Researcher: The target is the Swiss Army Knife 2H phosphoesterase domain-containing protein from the Vibrio harveyi group.
Target sequence: MQTELLKDKLGNEYLAVIVPECLIRETLNSFYAHVGESEFSQMTQRQQIRDRGHYHLTALISPEFHLLKEEQQSSLVNQAVDLQILGLGRVIKDEQRCYYAVASSAAIAHLRESLGLPVKDLHITLGFTQYDIHGVDKGITTLIKGVSNA
Starting binder, the first reference: QSEEREKMLKVIIIMLRQIEFLFGELEEKYRQGDIEEVYETIDEIFERVDQLIQFLKAMAKRLQ

Backbone model:
Amino acid sequence: MQTELLKDKLGNEYLAVIVPECLIRETLNSFYAHVGESEFSQMTQRQQIRDRGHYHLTALISPEFHLLKEEQQSSLVNQAVDLQILGLGRVIKDEQRCYYAVASSAAIAHLRESLGLPVKDLHITLGFTQYDIHGVDKGITTLIKGVSNA
Amino acid sequence: QSEEREKMLKVIIIMLRQIEFLFGELEEKYRQGDIEEVYETIDEIFERVDQLIQFLKAMAKRLQ
Repeated sequence: MQTELLKDKLGNEYLAVIVPECLIRETLNSFYAHVGESEFSQMTQRQQIRDRGHYHLTALISPEFHLLKEEQQSSLVNQAVDLQILGLGRVIKDEQRCYYAVASSAAIAHLRESLGLPVKDLHITLGFTQYDIHGVDKGITTLIKGVSNA
Repeated sequence: QSEEREKMLKVIIIMLRQIEFLFGELEEKYRQGDIEEVYETIDEIFERVDQLIQFLKAMAKRLQ
């Protein structure tokens, strides 16, 4: 997998990794088992519409990327990354629920550190009730216990 | 230093203008009764508000 530029709804570029479904299939199966067919279908449909049929992991948010000089921006695209999927995560806030695959990447952690950026909880959004939940921890501490391969 | 701080301020101002634009879109979609697009626009707003808060905190730390 490699880093690439994606665009948000307003056309702003950010640095991300498109994640093939096969990498997160086990996590999607856990999500299905956790919420059941009806909620899984609705929540994943909303995610797929928002993300234009892709699963992705954000390495640099748009403002972080745009703070960089053009030379730095160019050097960060098409960089090889290796993702480790840690399991199914969940956050609940204000009657909304968001489910995601929790991930880690030494390559992305190194990339962010070299730019002086704070550590980022890496995740791949799988679904949400009406809208996603932002500004919250989505790392290891949010993993759902007893839903994974057990 | 000074160049980095100026660029950070410009990014923050752009983010504020984008949030304002999204509130205009939210109002329009709400009046049209397009509930799914209202949810999508709310998502966009919340994401950018969170990003703005992160950048304001970074700016405040640099003043210390």
Structures and effects alike are computed here: every effect we discuss rests on how a structure prediction model scores the interface, not on a measurement. What does Tyr39Asn/Phe46Ala/Arg48Asn on helix 2 do?

Modeller: This design scores below the reference, which stays as it is. In the reference, the binder's Tyr39 lies against the target's Gln130 and Tyr131, Phe46 also meets Tyr131, and Arg48 forms a salt bridge with the target's Asp8 while covering Leu10. None of the three replacements keeps a steady contact, and the binder shifts on the surface. The likely reason is that two aromatic faces and a positive charge are lost together; their shares can't be separated.

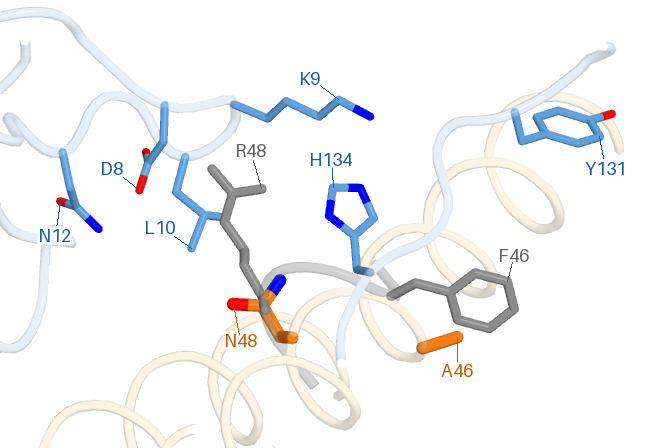
Phe46Ala and Arg48Asn, with the old side chains in gray, the new ones in orange and the target's residues, including Asp8, Leu10 and Tyr131, in blue. Dashes in these pictures mark polar contacts in a single prediction; the text goes by what most predictions agree on, which may be fewer bonds.

Researcher: And Val11Pro/Glu36Asp/Phe46Trp, with the first position on helix 1 and the others on helix 2?

Modeller: Computed binding goes down, so the reference is unchanged. Val11 sits on the target's Pro63, whereas Pro11 meets Leu67 instead. Asp36 loses the salt bridge that Glu36 makes with the target's Arg46, perhaps because its side chain is shorter. Trp46 actually gains ground, reaching Lys93, Tyr131, Ile133 and His134, but that doesn't rescue the set. Lys7 also loses its hydrogen bonds to the backbone of His66 and Leu68.

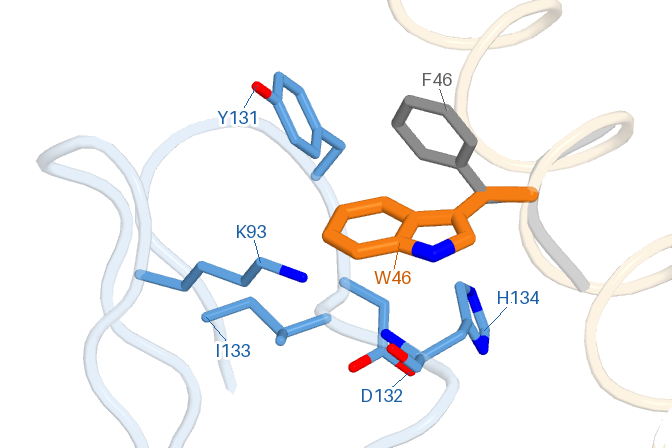
Phe46Trp beside the target's Lys93, Tyr131, Asp132, Ile133 and His134.

Researcher: What about a single substitution, Asp50Asn on helix 2?

Modeller: It is predicted to be deleterious, and Asp50 stays in the reference. Asp50 touches the target's His134 and Gly135; Asn50 keeps only His134. The binder also settles differently, with Lys7 giving up its hydrogen bonds to the target's backbone. Asparagine is almost the same size as aspartate, so the missing negative charge is the likeliest cause, though the contacts don't prove it.

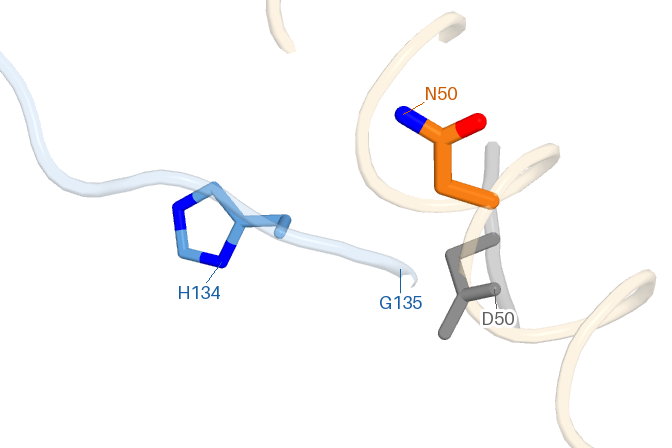
Asp50Asn beside the target's His134 and Gly135.

Researcher: Next is Gln18Asn/Glu44Asp/Glu47Met/Arg62Lys, one position on helix 1 and three on helix 2.

Modeller: This design is superior by the score, and all four substitutions enter the reference. Asn18 does what Gln18 did, covering the target's Leu10 and hydrogen bonding to Asn12. Asp44 only grazes Lys9, which Glu44 covered more fully. Met47 stays against His134, now without a charge, and position 62 has no steady contact either way. Since no contact is clearly gained, the contacts don't explain the improvement, and no one substitution can claim it.

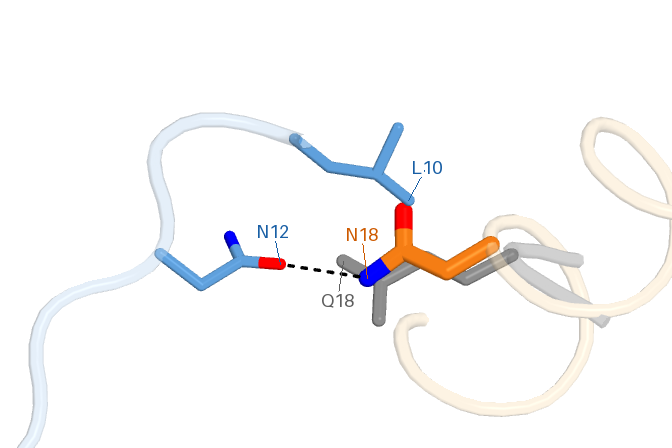
Gln18Asn beside the target's Leu10 and Asn12.

Researcher: From that reference, what happens with Asn18Tyr/Asp43Tyr/Phe46Glu?

Modeller: Computed binding goes down sharply, and the reference holds. Asp43 on helix 2 pairs with the target's Arg50 and hydrogen bonds to His134. Tyr43 has neither interaction, though it still meets Tyr131 and hydrogen bonds to the backbone of Asp132. Tyr18 leaves Leu10 for Asn12, Ser62 and Pro63. Glu46 gives up Tyr131 and lies near the target's Asp94, where like charges should repel. The binder shifts, and the salt bridge from Glu36 to Arg46 is lost too.

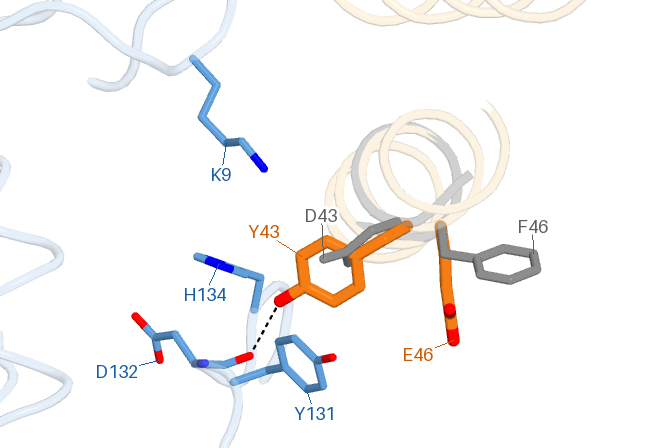
Asp43Tyr and Phe46Glu, the old binder laid onto the new pose, with the target's Lys9, Tyr131, Asp132 and His134.

Researcher: Then Tyr39His/Asp43Val/Phe55Ile, all on helix 2?

Modeller: It is expected to reduce affinity, so nothing is carried forward. His39 still touches the target's Tyr131 and hydrogen bonds to it, but no longer reaches Gln130. Val43 keeps Tyr131 alone, probably because an uncharged side chain can't pair with Arg50. Ile55 holds on to Pro63 but loses the contacts Phe55 makes with Glu64 and Leu67. The three losses arrive together, so their weights stay unknown.

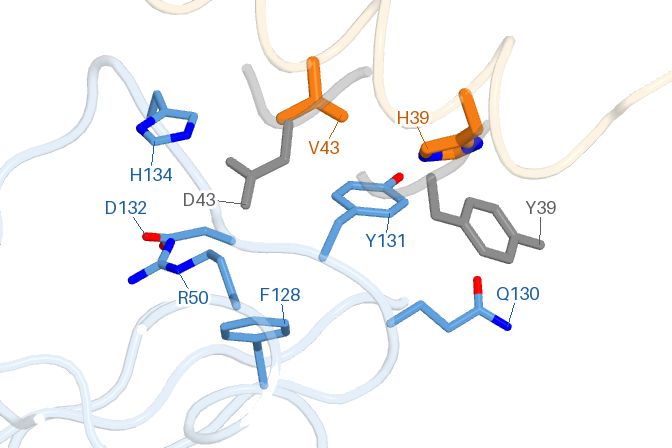
Asp43Val and Tyr39His, with the target's Arg50, Phe128, Gln130, Tyr131, Asp132 and His134.

Researcher: How does Ile14Phe/Phe46Leu/Arg48Asn/Gln51Glu compare?

Modeller: It scores far below the reference, which remains in place. The model doesn't settle on a trustworthy arrangement for this design, so its new contacts can't be read. In the reference, Ile14 has no steady contact, Phe46 covers the target's Tyr131, Arg48 pairs with Asp8, and Gln51 rests on Ile61 and Pro63. Losing the positive charge at 48 may contribute, but this set can't show it.

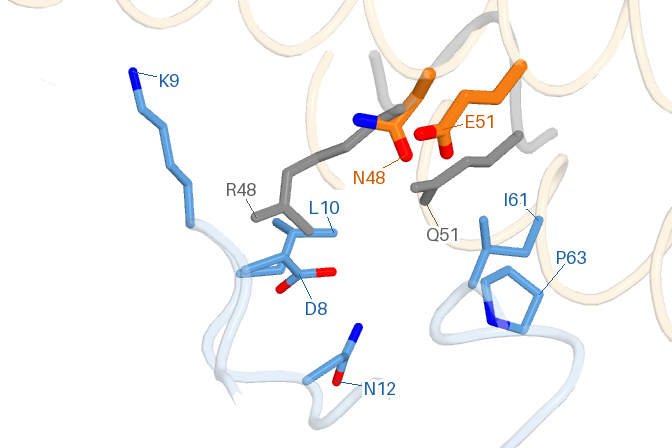
Arg48Asn and Gln51Glu, with the target's Asp8, Lys9, Leu10, Asn12, Ile61 and Pro63.

Researcher: What does Tyr39Asn/Met47Arg/Arg48Asn do?

Modeller: The design is predicted to be strongly deleterious, leaving the reference as it was. Arg47 swaps Met47's contact with the target's His134 for a place near Lys9 and Arg50, where positive charge meets positive charge; that repulsion is a plausible part of the loss. Asn39 has no steady contact, and Asn48 just reaches Leu10 without the salt bridge to Asp8. The binder moves as well, and Glu36 no longer pairs with Arg46.

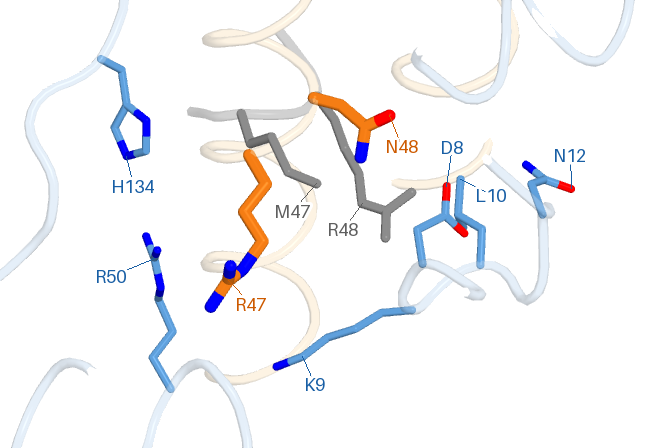
Arg48Asn and Met47Arg, with the target's Asp8, Lys9, Leu10, Asn12, Arg50 and His134.

Researcher: And Asp43Leu/Asp44Tyr/Phe46Tyr/Met47Ala?

Modeller: Inferior by the score, so the reference doesn't change. Tyr44 looks productive, lying over the target's Lys9 and Leu10 and hydrogen bonding to the backbone of Lys9. Ala47 even keeps His134. But Leu43 has no steady contact where Asp43 pairs with Arg50, and Tyr46 trades Tyr131 for a marginal touch on Lys93 and Asp94. With the binder shifted, the gain at 44 evidently doesn't make up for the rest, perhaps because Leu43 carries no charge.

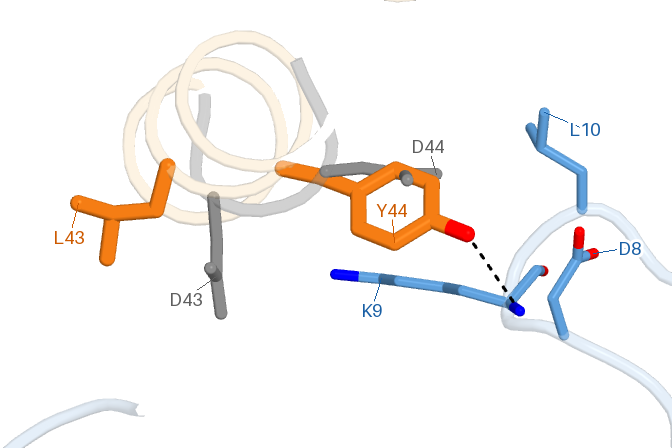
Asp43Leu and Asp44Tyr, the old binder laid onto the new pose, with the target's Asp8, Lys9 and Leu10.

Researcher: Try Met15Leu/Glu40Gln/Arg48Leu/Phe55Gln, with Met15 on helix 1 and the rest on helix 2.

Modeller: Computed binding goes down by a large margin, and the reference stands. Again the predicted arrangement is too uncertain to read new contacts. What is at stake is clear from the reference: Met15 lies on the target's Pro63, Glu40 makes slight contact with Lys9 and Ile49, Arg48 pairs with Asp8, and Phe55 covers Pro63, Glu64 and Leu67. Polar Gln55 is probably a poor match for the nonpolar part of that surface, but the set doesn't isolate it.

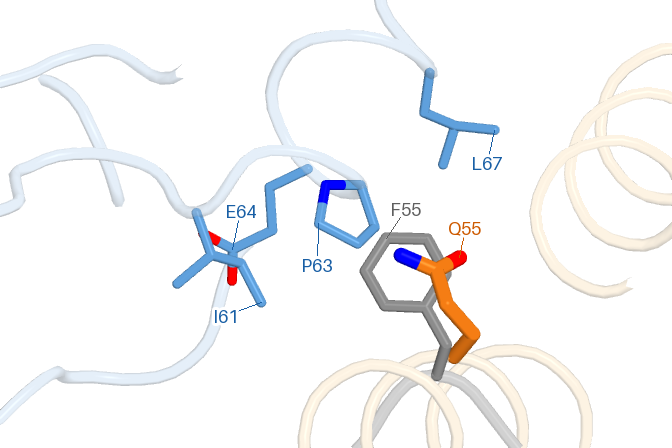
Phe55Gln, the variant laid onto the earlier design's pose, with the target's Ile61, Pro63, Glu64 and Leu67.

Researcher: Does Lys61Arg, alone near the end of helix 2, matter?

Modeller: It is predicted to be neutral, so Lys61 stays in the reference. Lys61 has no steady contact with the target, and Arg61 only brushes Pro118. Both side chains are positively charged, and so slight a contact plausibly changes little.

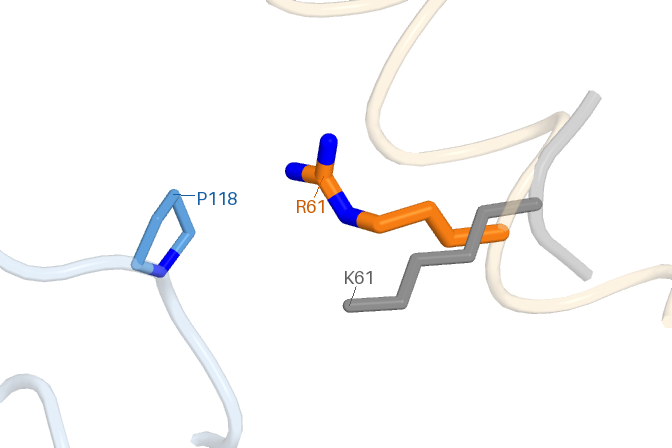
Lys61Arg beside the target's Pro118.

Researcher: What about Val11Ile, on its own in helix 1?

Modeller: This substitution is expected to enhance affinity, and Ile11 joins the reference. Val11 touches only the target's Pro63, while Ile11 reaches His66 and Leu67 as well. Its slightly larger nonpolar side chain probably covers more of this greasy patch. Asp43 also regains a hydrogen bond to the backbone of Asp132. Because nothing else is changed, the predicted gain belongs to this substitution.

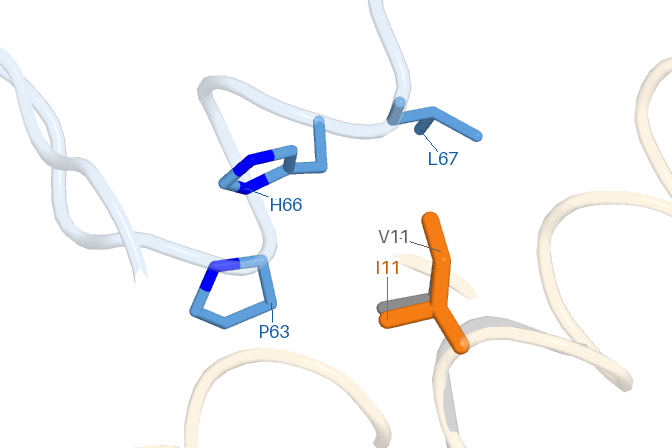
Val11Ile beside the target's Pro63, His66 and Leu67.

Researcher: With Ile11 in place, how does Tyr39Ser/Phe46Tyr/Gln51Ile/Phe55Tyr fare?

Modeller: It scores below the reference and is not kept. Ser39 loses the target's Gln130 and Tyr131 entirely, and Tyr46 leaves Tyr131 and His134 for a faint touch on Lys93 and Asp94. Ile51 loses Pro63 and makes only marginal contacts. Tyr55 finds new partners in Ile61, Glu64 and Pro118, including a hydrogen bond to Glu64, but the binder has shifted. A likely factor is that serine is too small to replace tyrosine's aromatic ring.

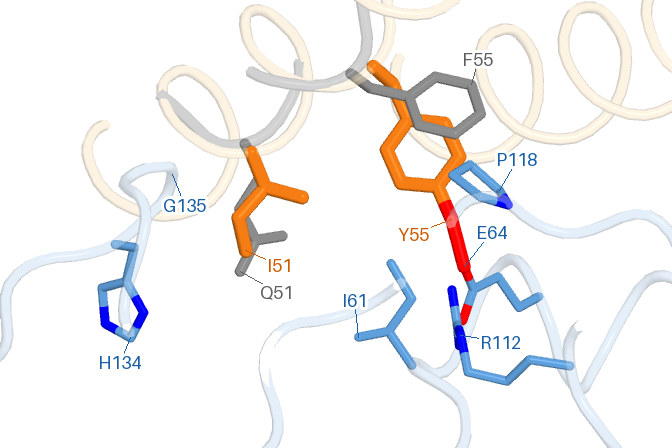
Phe55Tyr and Gln51Ile, the old binder laid onto the new pose, with the target's Ile61, Glu64, Arg112, Pro118, His134 and Gly135.

Researcher: And Met15Ile/Glu40Gln/Asp50Met/Gln51Arg?

Modeller: Strongly deleterious, by prediction, so the reference is retained. Oddly, most local contacts survive: Ile15 stays on the target's Pro63, Met50 on His134 and Gly135, and Arg51 on Ile61, though without Pro63. Gln40 still grazes Lys9 but not Ile49. Elsewhere the binder moves, and Lys7 exchanges its hydrogen bonds to the backbone of His66 and Leu68 for one to Leu115. The contacts at the changed positions don't account for so large a drop.

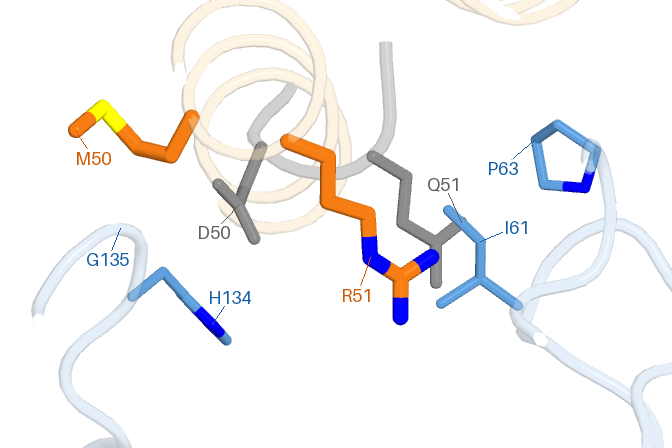
Asp50Met and Gln51Arg, with the target's Ile61, Pro63, His134 and Gly135.

Researcher: Can Asp43Leu be judged by itself?

Modeller: Yes: alone, it lowers the computed binding, and Asp43 remains in the reference. Asp43 pairs with the target's Arg50, hydrogen bonds to His134 and to the backbone of Asp132, and lies along Tyr131, despite sitting close to the like-charged Asp132. Leu43 keeps no steady contact, and the binder shifts. Leucine can't replace the negative charge, which is the probable reason.

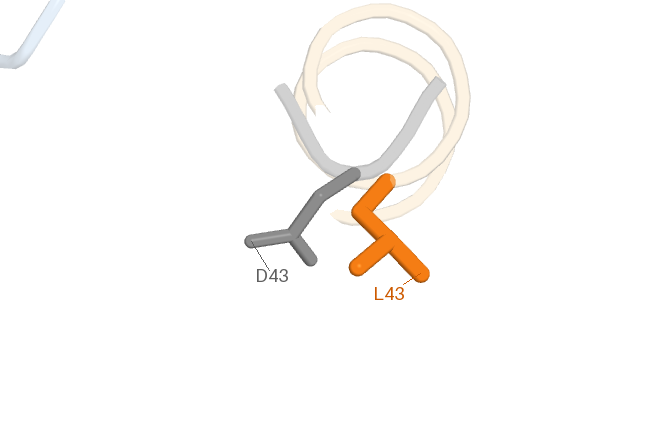
Asp43Leu, the old binder laid onto the new pose, with no target residue close enough to be drawn.

Researcher: What does Asp50Thr/Gln54Glu/Lys62Glu do on helix 2?

Modeller: The score falls far below the reference, which is kept. Thr50 still touches the target's His134 and Gly135. Glu54 leaves Ile61 for Gly135, with a hydrogen bond to its backbone, and Glu62 moves from a slight contact with Leu67 to one with Pro118 and Val119. The binder shifts, and Lys7 loses its usual hydrogen bonds. The set makes the binder's helix 2 more negative overall, which may matter, but the contacts don't explain the size of the loss.

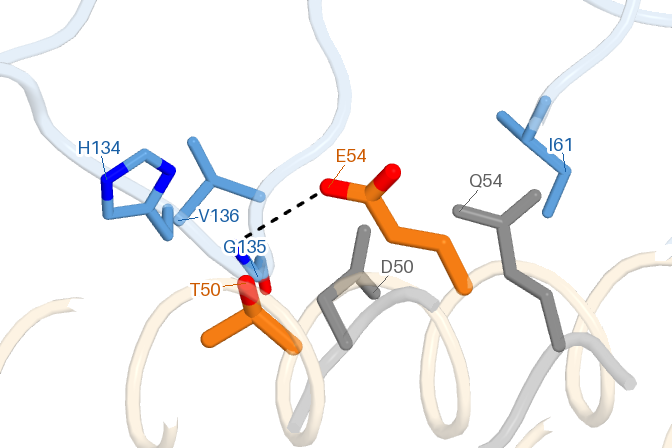
Asp50Thr and Gln54Glu, with the target's Ile61, His134, Gly135 and Val136.

Researcher: Then Phe21Ile/Ala58Leu/Lys61Arg, the first on helix 1 and the others on helix 2?

Modeller: Computed binding goes up, and all three substitutions enter the reference. Ile21 gives up Phe21's contact with the target's Leu10. In return, Leu58 meets Leu117, which Ala58 doesn't reach, and Arg61 now lies on Pro118. Glu25, itself unchanged, forms a salt bridge with Lys9. Larger side chains near the end of helix 2 probably help by covering this loop. Lys61Arg is neutral alone in an earlier reference, so it seems unlikely to carry the gain by itself, but the set doesn't divide the credit.

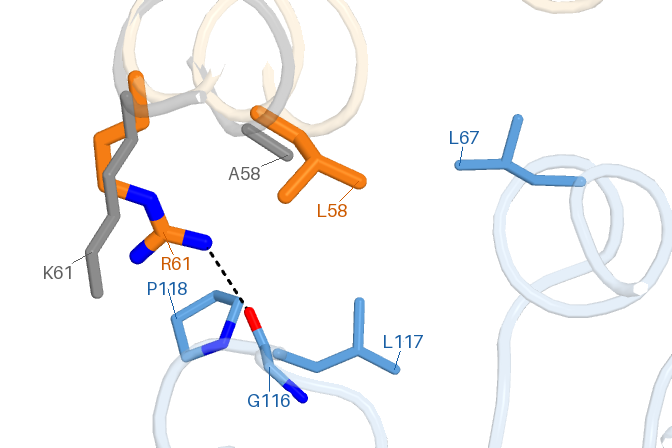
Ala58Leu and Lys61Arg, with the target's Leu67, Gly116, Leu117 and Pro118.

Researcher: Which design is the best overall?

Modeller: The current reference, which scores far above the starting binder. It combines Val11Ile, Gln18Asn, Phe21Ile, Glu44Asp, Glu47Met, Ala58Leu, Lys61Arg and Arg62Lys.
Best design: QSEEREKMLKIIIIMLRNIEILFGELEEKYRQGDIEEVYETIDDIFMRVDQLIQFLKLMARKLQ

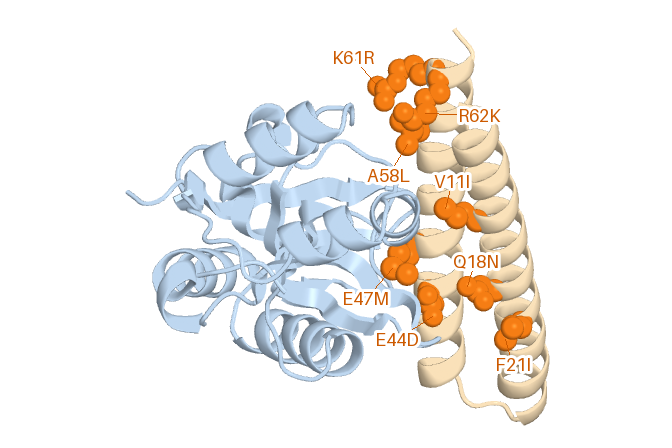
The whole complex, with the target in pale blue, the binder in pale orange and the side chains that differ from the start as orange spheres.

Researcher: So what does this target want from a binder?

Modeller: The predictions favor two helices that combine nonpolar cover with well-placed charges. On helix 1, position 11 wants a branched nonpolar side chain, with isoleucine above valine, over the target's Pro63, His66 and Leu67. Met8 and Met15 add to that cover, and Lys7 reaches the nearby backbone, though Lys7 and Met8 are never varied.

On helix 2, the clearest need is aspartate at 43, facing Arg50 and His134: leucine is worse there even alone. Aspartate is also favored at 50, where asparagine alone is worse. Glu36 suits Arg46, and Arg48 suits Asp8, but the evidence for both comes from combined substitutions. The same doubt applies to the aromatic residues at 39, 46 and 55: every set that replaces one scores lower, even when the newcomer is aromatic too. Methionine is accepted at 47, and leucine at 58 appears in a favorable set, meeting Leu117.

What the predictions advise against is removing the charge at 43 or 50. More tentatively, they also disfavor proline at 11, small polar residues at 39, a negative charge at 46 near Asp94, and a positive one at 47 near Lys9 and Arg50. A new contact is no guarantee either: Trp46 and Tyr44 both gain some in designs that score lower overall.